A lone tryptophan, set in a loop, was the most distinctive residue of the site chosen on the target, a rhodanese-related sulfurtransferase from [Clostridium] aminophilum. The binder was a nanobody.

Target sequence: MNKEIFDQYLKLIKSGNPALLLDVRSSEEYGEYHLNGSVNIPLNQLKMKMPRDYPDMRLPIFVYCQSGYRAKEGAAILKEQGYWNVNSLGGLA

Starting nanobody: QVQLQESGGGLVQPGGSLRLSCAASGSPISDYVVGWYRQPPGKQREWVATINKKGKTFYADSVKGRFAISRDNAKNTVYLQMNDLKPEDTAVYYCNANSRYSGSWGQGTQVTVSS

All structures and outcomes here were model predictions, and none was tested by experiment. Numbering ran sequentially along each chain, without an antibody scheme.

That tryptophan, target Trp84, initially lay against binder Lys53 in CDR2 and Arg100 in CDR3, and formed a hydrogen bond with the backbone of binder Ser99. CDR2 also met the target's helical Glu80 and Gln81. From the nanobody framework, Trp47 covered target Met48, Pro51 and Arg52, while Tyr37 rested on target Pro55. Each mutant was built from and compared with the working design, the best one so far.

## Mutant 1: CDR3

Asn98Gly + Arg100His + Gly103Arg gave a predicted loss. Binder Asn98 had rested on target Met57 and Arg100 on target Trp84, while Gly103 had grazed target Arg58. The mutant could not be placed reliably, so its contacts were unknown, and no single substitution could be blamed.

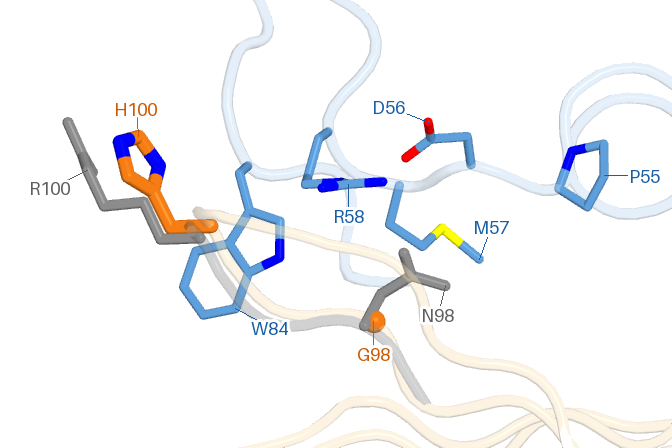
Arg100His + Asn98Gly overlaid on the earlier pose, with old side chains in gray, new ones in orange, and target residues including Met57 and Trp84 in blue. Each close-up shows one of several predicted models, with close polar atoms joined by dashes; a bond that most other predictions lack is treated as absent in the text.

## Mutant 2: position 99

Ser99Ala was expected to hurt. The serine had bonded to target Trp84 through its backbone, which alanine also has, yet no dependable pose emerged. Perhaps the hydroxyl helped shape CDR3, but the contacts did not explain the result.

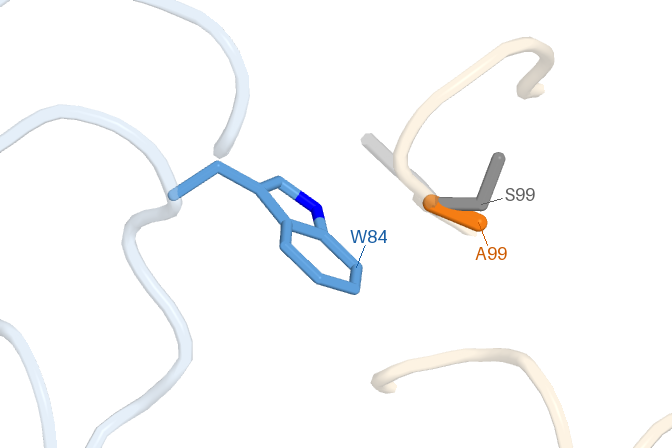
Ser99Ala overlaid on the earlier pose beside target Trp84.

## Mutant 3: position 58

The predicted effect of Phe58Met was negative. The binder's ring had lain against target Glu80 and Gln81, and with methionine the docking became uncertain. A flexible chain may have been a poor replacement for a flat surface on that helix.

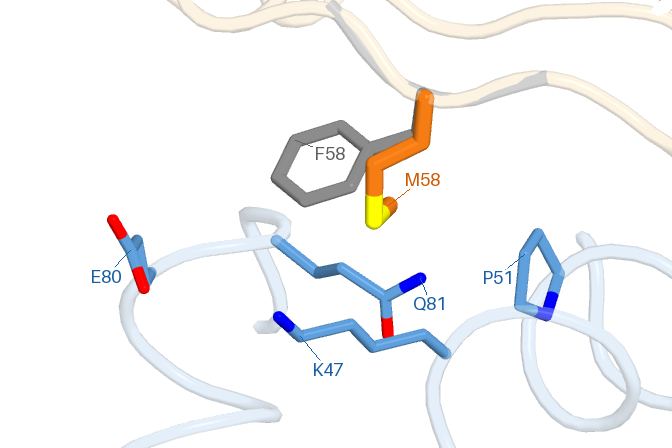
Phe58Met on the earlier pose, with target Lys47, Pro51, Glu80 and Gln81.

## Mutant 4: position 33

Val33Thr, in CDR1, was inferior by the score. Valine had touched target Gly82, whereas the mutant had no trustworthy placement. Threonine has nearly the same shape but trades a methyl for a hydroxyl, which suggested a preference for a nonpolar side chain.

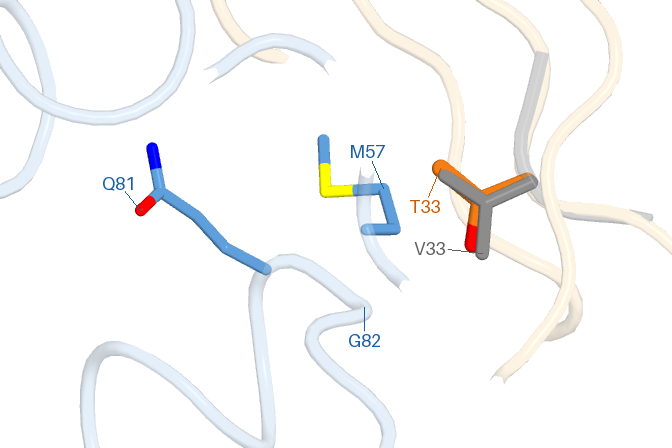
Val33Thr on the earlier pose, near target Met57, Gln81 and Gly82.

## Mutant 5: position 58

Phe58Tyr produced a predicted loss. It kept the ring that had met target Glu80 and Gln81 and added only a hydroxyl, but the complex was no longer modelled with confidence. The contacts offered no reason for that in this background.

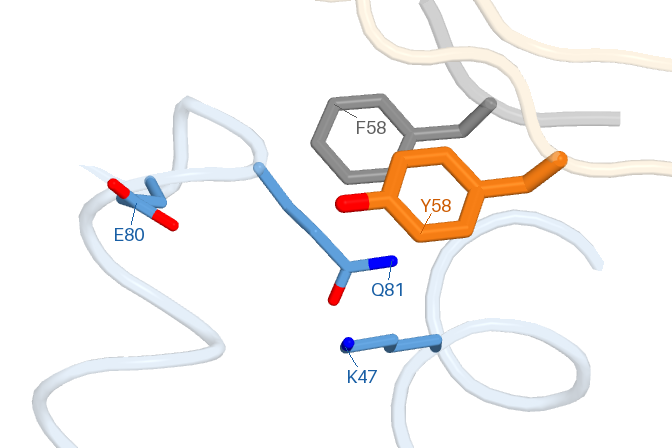
Phe58Tyr with target Lys47, Glu80 and Gln81.

## Mutant 6: CDR2 and CDR3

For Lys53His + Arg100Leu + Gly103Pro, the predicted effect was negative. Both long binder side chains on target Trp84 were replaced, and proline restricted a previously flexible backbone. Any of these changes might have accounted for the uncertain pose.

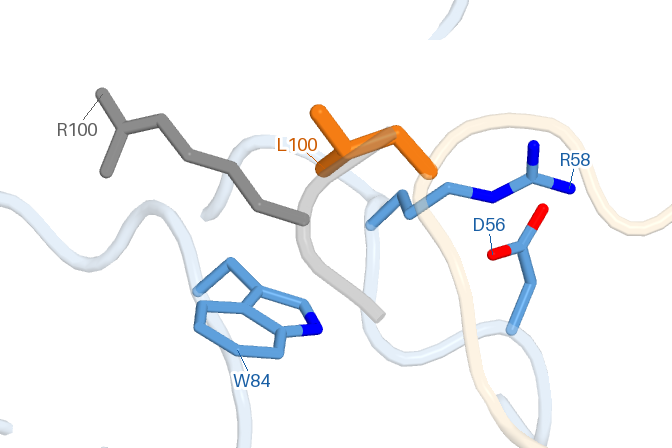
Arg100Leu overlaid on the earlier pose, with target Asp56, Arg58 and Trp84.

## Mutant 7: position 100

On its own, Arg100Asn was expected to hurt. Arginine had lain against target Trp84, and without it no convincing pose was found. A long, positively charged side chain suits an electron-rich indole ring, and short, neutral asparagine probably could not stand in.

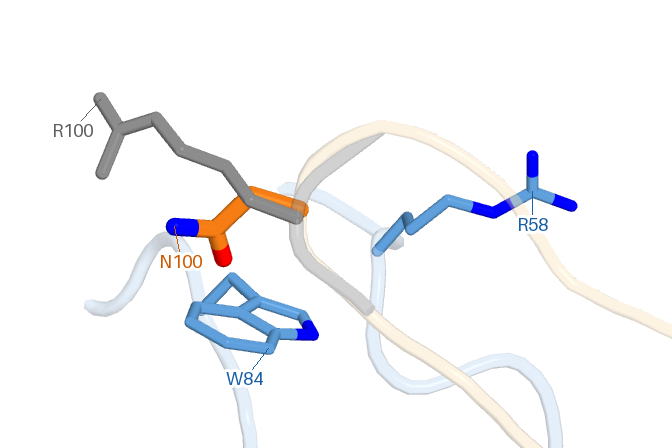
Arg100Asn on the earlier pose, beside target Arg58 and Trp84.

## Mutant 8: CDR2 and CDR3

Lys56Arg + Phe58Ile + Ser102Ala came out inferior by the score. Binder Lys56 had formed a salt bridge with target Glu80, Phe58 had covered the same helix, and Ser102 had brushed target Arg58. Arginine preserved the charge while isoleucine removed the ring, but the pose was unreliable and their effects could not be separated. The starting nanobody remained the working design.

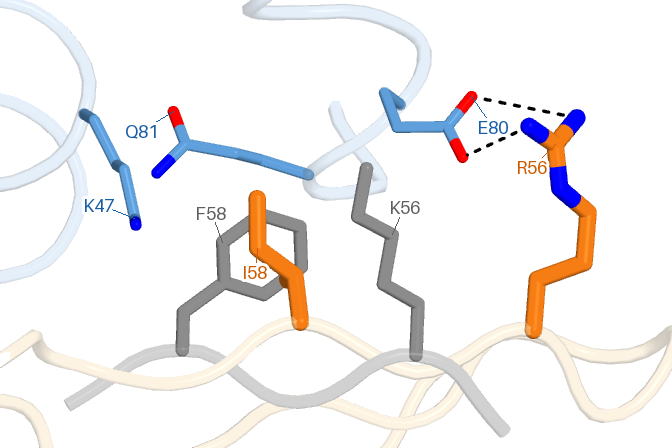
Phe58Ile + Lys56Arg with target Lys47, Glu80 and Gln81.

## Mutant 9: position 53

Lys53Leu brought a predicted gain and entered the working design. Lysine had touched target Trp84, whereas leucine held no consistent contact in this model. New contacts appeared elsewhere: binder Ala60 met target Met48, and binder Asn98 formed a hydrogen bond to the backbone of target Met57. The benefit may therefore have been indirect, through the way the nanobody settled on the site.

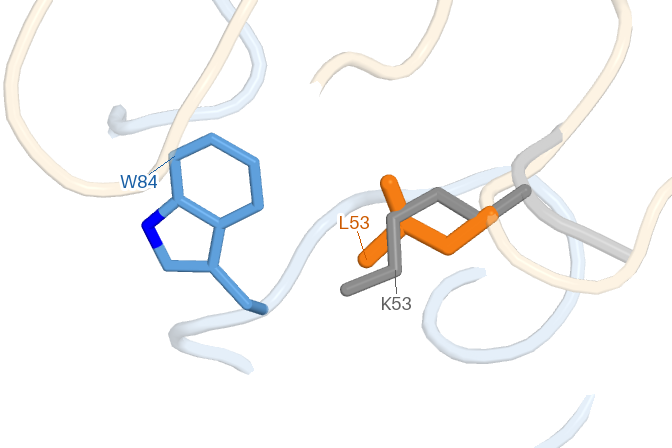
Lys53Leu beside target Trp84.

## Mutant 10: CDR2 and CDR3

Phe58Tyr + Tyr101Glu + Gly103Met gave a large predicted gain, and all three were carried forward. Binder Tyr58 rested on target Gln81, without phenylalanine's contact to target Glu80. Binder Glu101 kept the backbone hydrogen bond to target Arg58 and brought a negative charge, plausibly welcome near an arginine. Binder Met103 reached target Asp56, where glycine had only skimmed target Arg58. Meanwhile, binder Val33 lost touch with target Gly82.

Because Phe58Tyr alone had been a predicted loss, either its companions outweighed it or the changed background suited it better. No one substitution could take the credit.

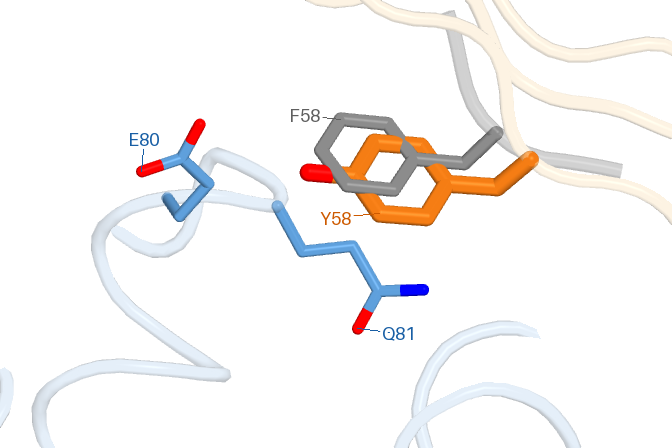
Phe58Tyr with target Glu80 and Gln81.

## Mutant 11: position 103

Met103Ser had a negative predicted effect. Both side chains touched target Asp56, so the contact alone did not explain the difference. Methionine's longer chain may have covered more surface, and it stayed in the working design.

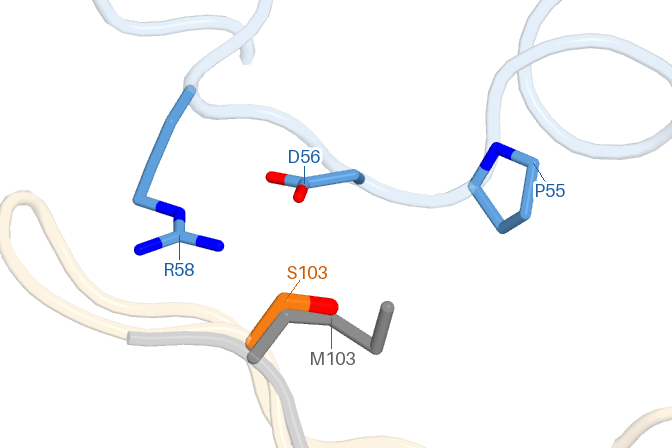
Met103Ser with target Pro55, Asp56 and Arg58.

## Mutant 12: CDR2 and CDR3

Thr50Asn + Lys56Asn + Asn98Val was far inferior by the score, and its placement was uncertain. Binder Thr50 had hardly reached target Gln81, but Lys56 had supplied the salt bridge to target Glu80, and Asn98 had by now bonded to the backbone of target Pro55 and Met57. Asparagine carries no charge and valine's side chain cannot form hydrogen bonds, so losing these polar anchors was a likely cause, though neither was changed alone.

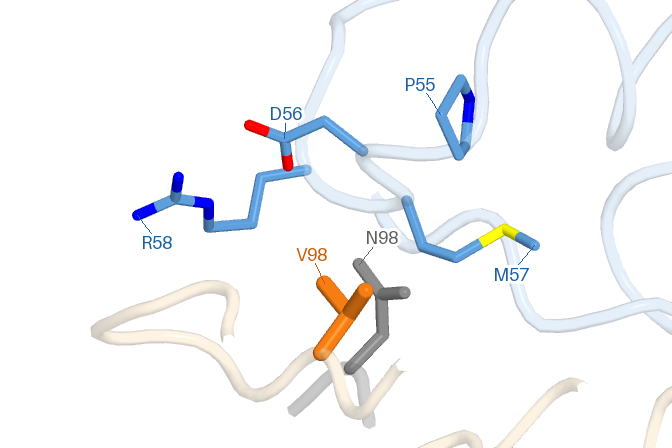
Asn98Val beside the target loop from Pro55 to Arg58.

## Mutant 13: position 31

Asp31Ile was expected to help, and it joined the working design. Neither residue at this CDR1 position made a lasting contact with the target, so the interface gave no explanation. Removing a negative charge or altering the loop's shape might have mattered.

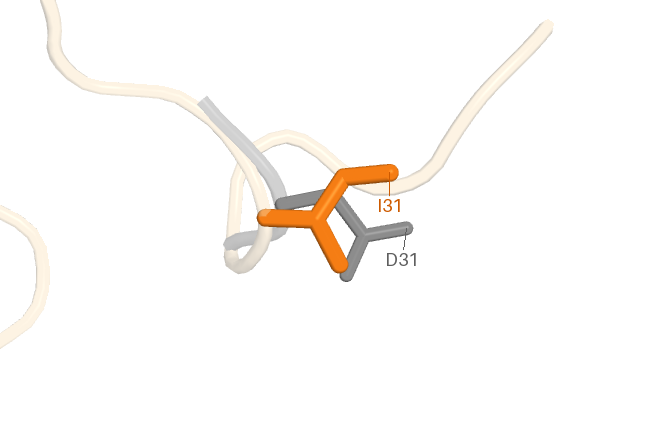
Asp31Ile, with no target residue close enough to be drawn.

## Mutant 14: position 53

With Leu53Gln came a predicted loss. In the current working design, leucine did lie against target Trp84, and glutamine failed to hold that contact. A compact hydrophobic side chain seemed to suit this spot better than either polar glutamine or the original lysine.

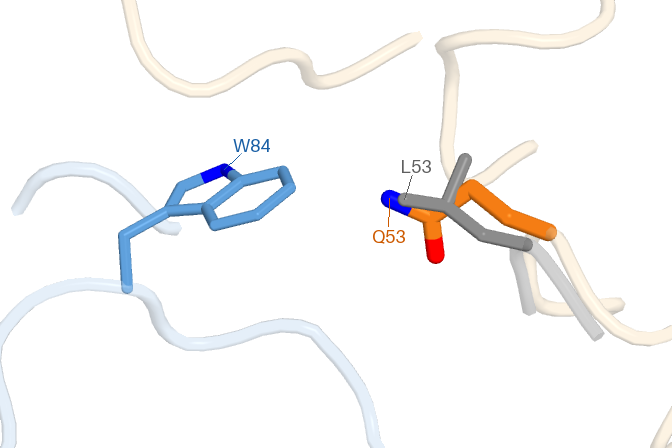
Leu53Gln beside target Trp84.

## Mutant 15: position 99

Ser99Thr was inferior by the score. Serine by now only grazed target Arg58 and Trp84, and threonine restored the backbone hydrogen bond to that tryptophan. An extra bond thus did not guarantee a better design; the branched side chain may have carried a cost within the loop.

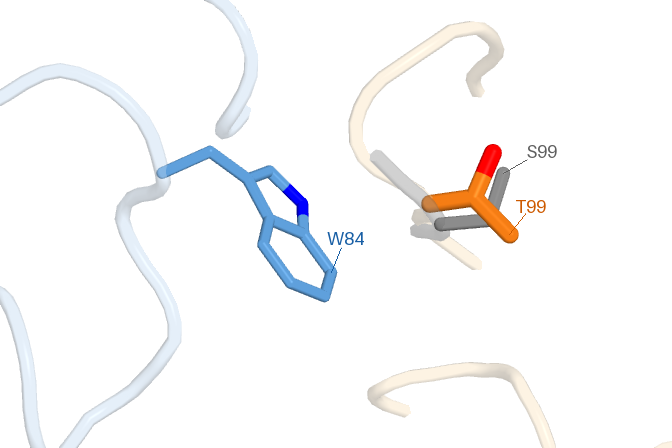
Ser99Thr beside target Trp84.

## Mutant 16: CDR1 and CDR3

The predicted effect of Val33Glu + Arg100Asn + Ser102Arg was strongly negative, and no reliable pose remained. A charge replaced the valine now resting on target Met57, the arginine on target Trp84 was removed, and a positive side chain arrived near target Arg58. Each was a plausible liability, although only Arg100Asn had been examined alone.

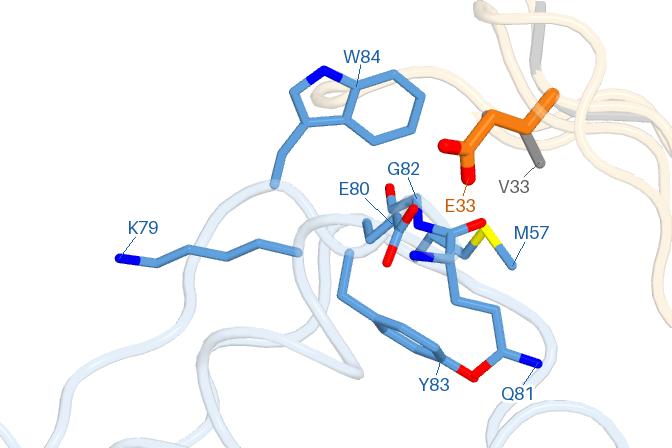
Val33Glu overlaid on the earlier pose, with target Met57 and Lys79 through Trp84.

## Mutant 17: position 100

Arg100Phe led to a large predicted loss. Phenylalanine still met target Trp84, as arginine had, but the nanobody shifted on the target. Touching the indole was apparently not enough, and arginine's charge or reach may have helped set the orientation.

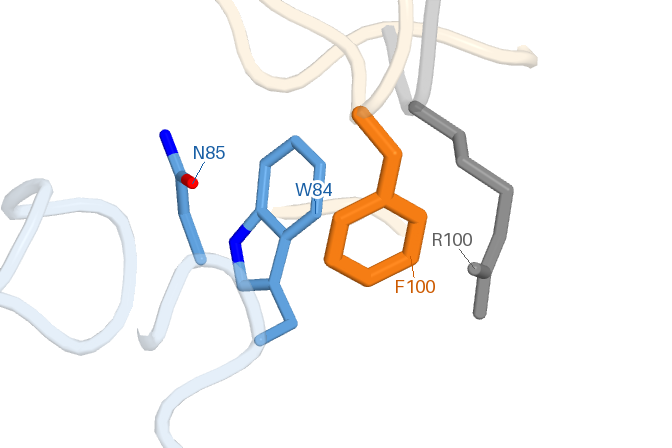
Arg100Phe with target Trp84 and Asn85, the old binder overlaid on the new pose.

## The final design

The best design was mutant 13, carrying Asp31Ile + Lys53Leu + Phe58Tyr + Tyr101Glu + Gly103Met. It was far superior to the start by the score, and its interface was predicted with confidence.

Final sequence: QVQLQESGGGLVQPGGSLRLSCAASGSPISIYVVGWYRQPPGKQREWVATINLKGKTYYADSVKGRFAISRDNAKNTVYLQMNDLKPEDTAVYYCNANSRESMSWGQGTQVTVSS

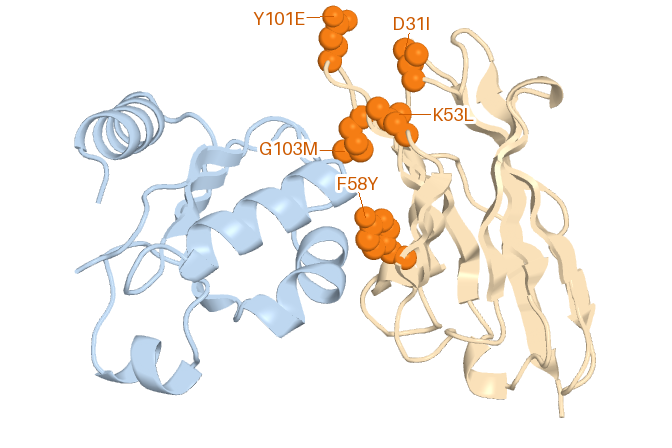
The whole final complex, with the target in pale blue, the binder in pale orange, and side chains that differ from the start as orange spheres.

Around target Trp84, the predictions favored a hydrophobic leucine at binder position 53 and a long, cationic arginine at 100. At target Glu80, the favored design kept a salt bridge from binder Lys56 and a hydrogen bond from binder Asn52 to the target backbone, with the ring of binder Tyr58 on neighboring target Gln81.

Along the target loop from Pro55 to Arg58, the predictions favored the binder's Asn98 for bonding to the backbone, nonpolar Val33 against target Met57, and methionine over serine at 103. Binder Glu101 held target Arg58 through a backbone bond, though the value of its charge was never isolated. The framework aromatics Tyr37, Trp47 and Trp105, never varied, together covered target Met48, Pro51, Arg52 and Pro55. Binder Ile31 was preferred without any steady contact.

On the binder, the predictions argued against replacing Arg100, even with an aromatic, making position 33 or 53 polar, removing the ring at 58, exchanging Ser99 for alanine or threonine, and giving up the polar anchors at 56 and 98 together.